# Tuning a minibinder against SepF

The surface covered by this 84-residue minibinder was a patch of β-strands with helical segments alongside, where hydrophobic side chains sat among polar and charged ones. It belonged to the predicted cell division protein SepF from Mycoplasmatota. Structures and outcomes alike were worked out by computation, with nothing measured at the bench.

Target sequence: MFFKKKKKQNTNYIKSSDKIIIKQLETDEDSVILDLADKLIDGAPLILNFDLLNVDAANKVIAFFSGVVYTLKGNIETINETVFLFANEEAFLDGSLKRFLENL

Starting binder: SEEVKEELRELVEELKEALKEGKAVKAIETVQEIIEVVAESEEDEEGREEVYIKFKEVRLYYVEGRISDEELLEEIEELIDEFV

Predicted starting complex, target first:
Amino acid sequence: MFFKKKKKQNTNYIKSSDKIIIKQLETDEDSVILDLADKLIDGAPLILNFDLLNVDAANKVIAFFSGVVYTLKGNIETINETVFLFANEEAFLDGSLKRFLENL
Amino acid sequence: SEEVKEELRELVEELKEALKEGKAVKAIETVQEIIEVVAESEEDEEGREEVYIKFKEVRLYYVEGRISDEELLEEIEELIDEFV
């Protein structure tokens, strides 16, 4: 048995992996996509599954989120061919997203 | 055994709490703990392999967003009843 040292960061008291939103997209409608983008901007990493969208729609939405992530200085991680994690720069700093991805 | 069943009841409560709090990753981690407990309770290799296959499929579907929080809990409880 072990006990964990207390760690606090000035900008986030909750692990980034605790804030992940998982969504299988059924549509590429702007209102749905922009709502998810707002959440991403507010610090919630997104796991988005594109397997129900046709290729053109999926590529459009991926390109959109790539641009959002770029402005947030974040990153995109591939979970599989149709499932990706999008997160801002701060979300990657505490190591919880990397650990989650390694343990999948 | 009664100890295995009690451990699983505790883990199912942890799963419910994680889902109630919207903590998808904690829920996924708790499912992995459940898998390990159920697999250890199986006496032969064929049973353990079946546990890994069936439980991991449900866990994968949840990570991919294909099933809801409620469906995850339902499927995990049904699998526990099947094997334990």

Each mutant was built on the template, meaning the best design so far, and compared with it. All changes were in the binder.

## 1. R to Y at position 66

Loop residue R66 formed a salt bridge with target D51. After the change to Y, the binder was predicted to hold on more loosely than the template. Y66 lay against target N49 and D51, which probably did not make up for the lost charge pair.

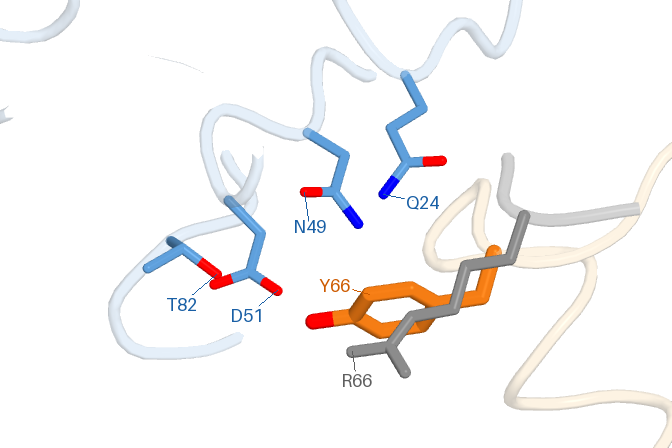
R (gray) to Y (orange) at position 66, with target Q24, N49, D51 and T82 in blue. Dashes in these pictures mark polar contacts in a single prediction; some don't hold up in repeat predictions, and the text doesn't count them.

## 2. K to L at position 23

The binder's K23, in a loop, only grazed target D18. With L there, the modelled interaction was essentially unaffected, and the template stayed. L23 made fuller contact with D18, but a hydrocarbon has little to offer a carboxylate.

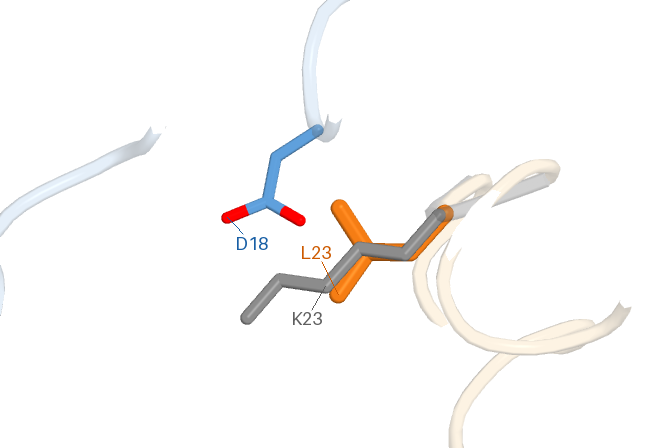
K to L at position 23, beside target D18.

## 3. V to Y at position 25, R to I at 59, Y to W at 62

V25 in helix 2 rested on target S17, I20 and F100. In helix 3, R59 hydrogen-bonded to the backbone of target N103, and Y62 brushed target I22. Computed against the template, this mutant was strongly negative for binding. It had no reliable placement on the target, and no single change could be blamed.

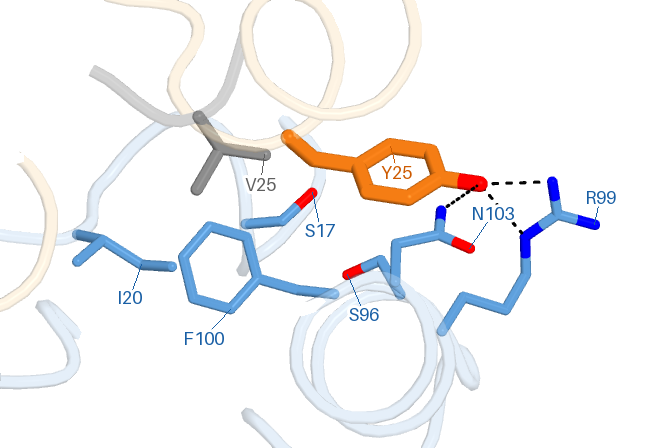
V to Y at position 25, with target residues including S17, I20 and F100.

## 4. V to G at position 25

This change removed the side chain that sat against target S17, I20 and F100. The predicted verdict was a gain, and the mutant became the template. G25 hardly touched those residues, but binder E29 now formed a salt bridge with target K15 and a hydrogen bond to S17, despite nearing the like-charged D18. Losing bulk probably let helix 2 settle more favorably.

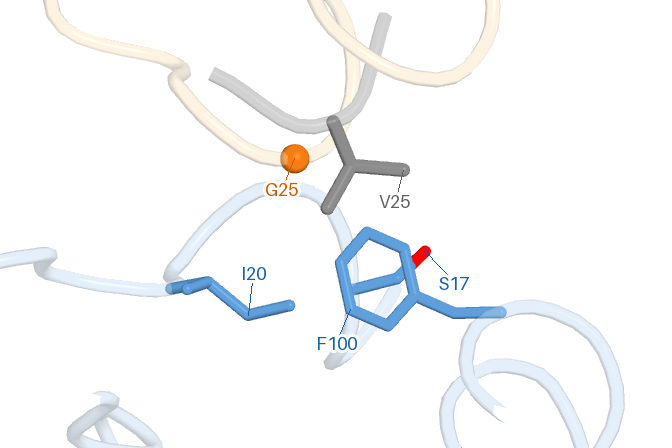
V to G at position 25, with target S17, I20 and F100.

## 5. E to D at position 64

E64 in helix 3 made a backbone hydrogen bond to target N49, hydrogen-bonded to N80 and leaned on V83. Relative to the template, D weakened the predicted association. Those contacts all survived, although binder E29 lost its bond to target S17. The shorter side chain may have tugged the binder out of position.

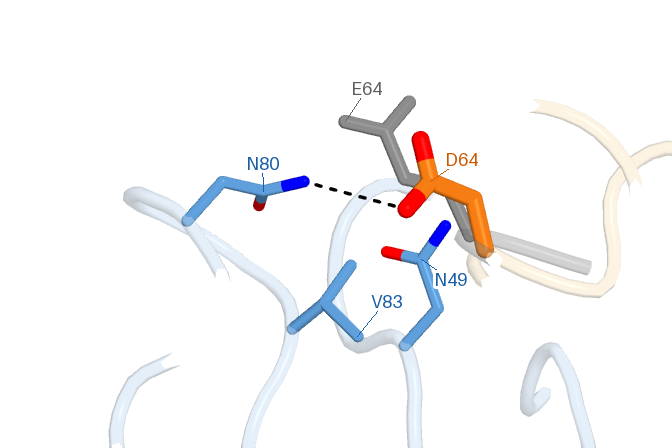
E to D at position 64, with target N49, N80 and V83.

## 6. G to E at position 25

G25 only skimmed target S17, I20 and F100. Carrying E there, the binder was expected to attach far less firmly. E25 pressed against S17 and F100 and brought its negative charge near target D18, while binder E29 lost its links to target K15 and S17. Both crowding and repulsion were plausible causes.

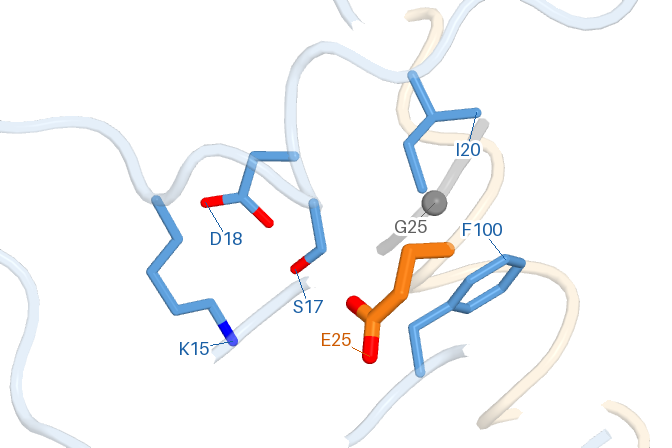
G to E at position 25, with target K15, S17, D18, I20 and F100.

## 7. E to F at position 64

E64 was bonded to target N49 and N80 and touched V83. After the change to F, the modelled hold was much looser than the template's. The backbone bond to N49 remained and the ring met N80 and V83, but the hydrogen bond to N80 was gone. A wholly nonpolar ring may have suited this partly polar spot poorly.

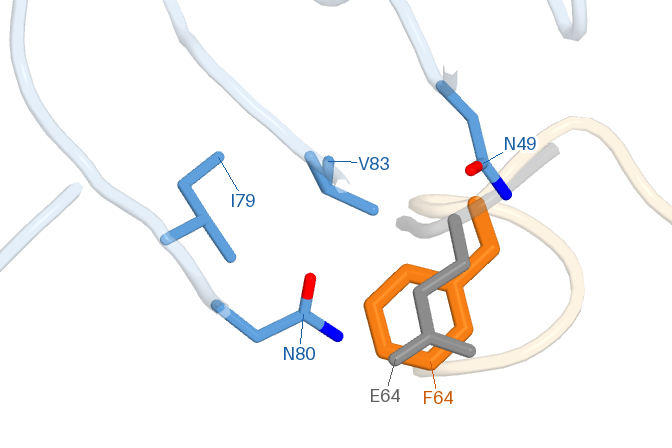
E to F at position 64, with target N49, I79, N80 and V83.

## 8. Y to V at position 62

In this template, Y62 lay against target I22. With V in its place, the predicted interaction was heavily disfavored. V62 scarcely reached I22, and binder E64 lost target N80 and V83, while new contacts appeared around target N103 and L104. The ring had probably both covered I22 and helped seat the binder.

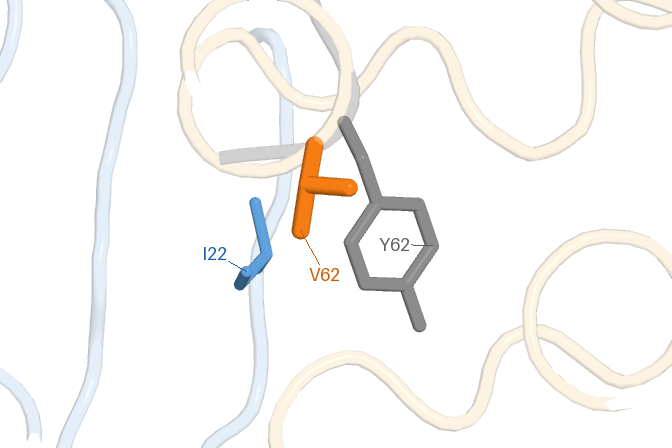
Y to V at position 62, beside target I22.

## 9. A to Y at position 24

A24 in helix 2 also sat on target I22. The computed effect of Y was strongly negative for binding. Y24 lost I22 and only brushed target I20, and new contacts elsewhere, with target N103 and I47, did not compensate. The ring was likely too large for the space.

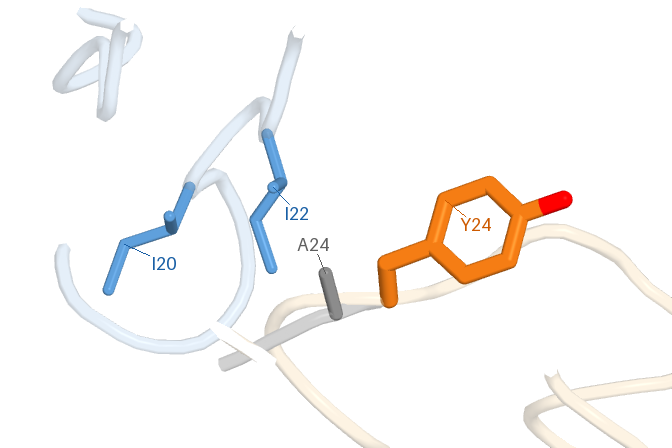
A to Y at position 24, with target I20 and I22.

## 10. G to L at position 65

Loop residue G65 made glancing contact with target I22 and Q24. For L, the predicted verdict was a loss. L65 lay against target I22, K23 and Q24, but the binder shifted, gaining backbone bonds to target I20 and D18 while its E64 left target V83. Accommodating a side chain here apparently cost more than the added contacts returned.

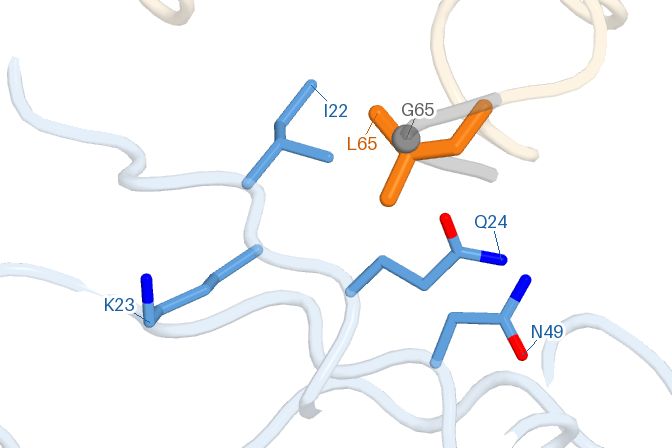
G to L at position 65, with target I22, K23, Q24 and N49.

## 11. K to L at position 23, R to K at 59

Binder K23 by now rested on target D18, and R59 bonded to the backbone of target N103. Relative to the template, the pair strengthened the predicted association, and both changes were carried forward. L23 and K59 kept the same contacts, leaving the gain unexplained. L23 alone had been neutral on an earlier template, which hinted at K59 without isolating it.

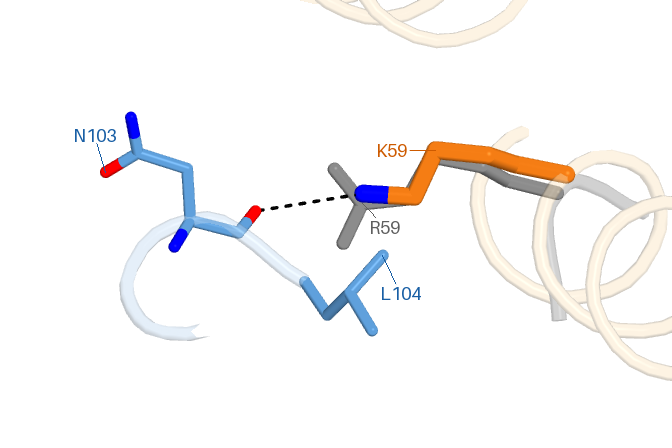
R to K at position 59, with target N103 and L104.

## 12. I to M at position 28, R to K at 66

I28 in helix 2 touched target F100, and R66 paired with target D51. Carrying M and K, the binder was expected to attach much less firmly. Both contacts persisted and G25 gained a backbone bond to target S17, but A24 lost target I22 and E29 lost its bond to S17. Helix 2 may have been unsettled, by either change or both.

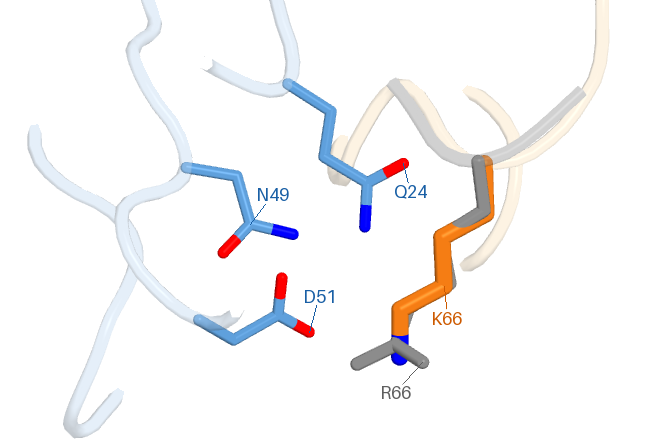
R to K at position 66, with target Q24, N49 and D51.

## 13. K to V at position 56, Y to W at 62, V to M at 63

Along helix 3, K56 grazed target L104, Y62 covered target I22 and V63 leaned on L104. After these changes, the binder was predicted to hold on far more loosely, and no dependable bound arrangement emerged. W62 had also been in mutant 3, making its bulk a suspect, but it was never tried alone.

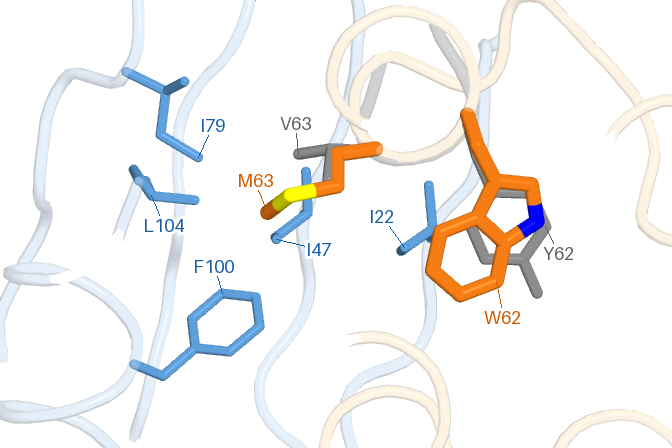
V to M at position 63 and Y to W at 62, with target residues including I22, I47 and L104.

## 14. K to I at position 59, E to L at 64, R to S at 66

K59 bonded to target N103, E64 to target N49 and N80, and R66 to target D51. In the triple mutant, the computed interaction was strongly disfavored. The binder's position was too uncertain to read contacts from, though removing several polar links at once was a plausible cause.

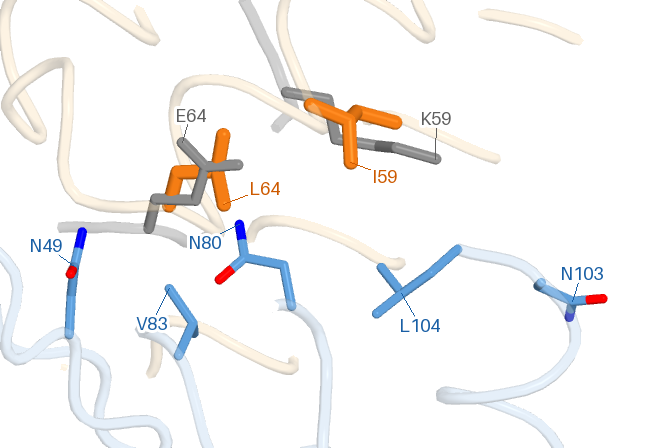
E to L at position 64 and K to I at 59, with target N49, N80, V83, N103 and L104.

## 15. E to Y at position 64

E64 still engaged target N49, N80 and V83. Computed against the template, Y came out about flat for binding and was not kept. Y64 retained the N49 backbone bond and the V83 contact without bonding to N80, so that bond seemed dispensable. Its hydroxyl may have suited the polar surroundings better than F did, although the templates differed.

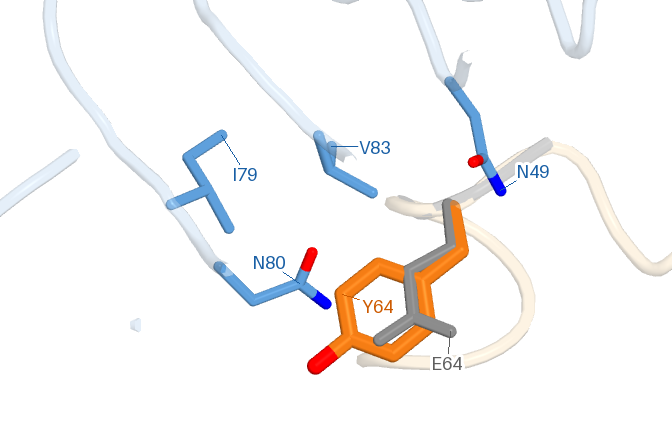
E to Y at position 64, with target N49, I79, N80 and V83.

## 16. L to V at position 23

L23 sat against target D18. The predicted verdict on V was a loss. V23 touched D18 too, so the contacts offered no explanation; perhaps β-branching suited the loop less well than K or L did.

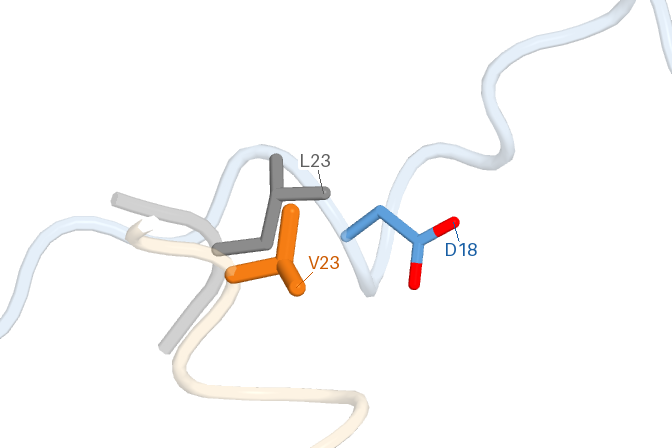
L to V at position 23, beside target D18.

## 17. A to V at position 24, K to T at 26, L to M at 60

In helix 2, A24 touched target I22 and K26 touched target D18, while L60 in helix 3 had no consistent partner. Relative to the template, these changes strengthened the predicted association and were kept. V24 spanned target I20 and I22, T26 hydrogen-bonded to target K15 and D18, and M60 reached target L104. The G25 backbone bonded to target S17 and D18. E29 lost its bond to S17 but escaped D18's like charge, and R66 lost its salt bridge. Fuller hydrophobic cover and new hydrogen bonds probably outweighed the losses, though the credit could not be divided.

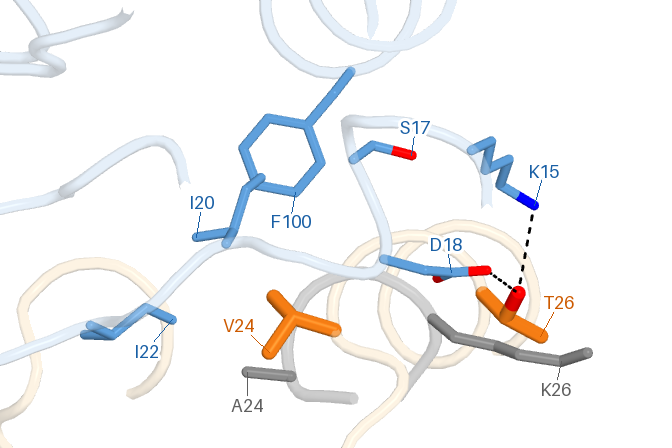
A to V at position 24 and K to T at 26, with target K15, S17, D18, I20, I22 and F100.

## What this target wanted

Mutant 17 was the best design overall, predicted to bind far better than the start. It carried L23, V24, G25, T26, K59 and M60.

Final binder: SEEVKEELRELVEELKEALKEGLVGTAIETVQEIIEVVAESEEDEEGREEVYIKFKEVKMYYVEGRISDEELLEEIEELIDEFV

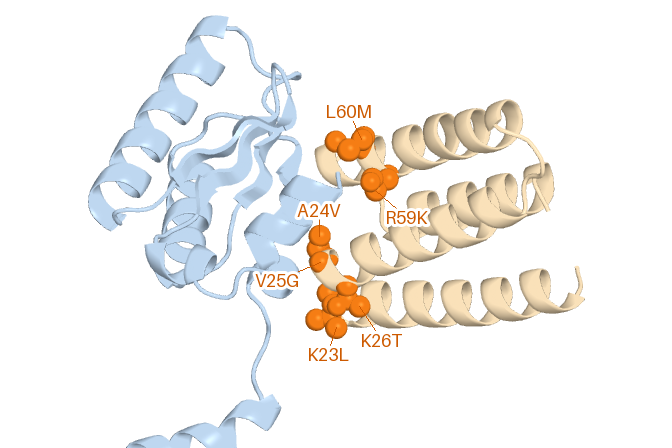
The final complex, with the target pale blue, the binder pale orange and side chains that differ from the start as orange spheres.

Along binder helix 2, the predictions favored a close fit: a compact hydrophobic residue at 24 for target I20 and I22, glycine at 25, and I28 against target F100. In the best design, polar T26 and acidic E29 met target K15, with T26 also bonding to target D18.

Along helix 3, they favored Y62 over target I22, with K59 bonded to the backbone of target N103 and hydrophobic M60 and V63 against target L104. Position 64 did best with a long, polar-tipped side chain, E or Y. In the following loop, G65 and R66 beat the replacements tried, although the best design managed without the salt bridge to target D51.

The predictions argued against bulk or negative charge at 25, a large ring at 24, V at 23 or 62, D or F at 64, and L at 65. Extra contacts were no guarantee of a predicted gain when existing ones were disturbed.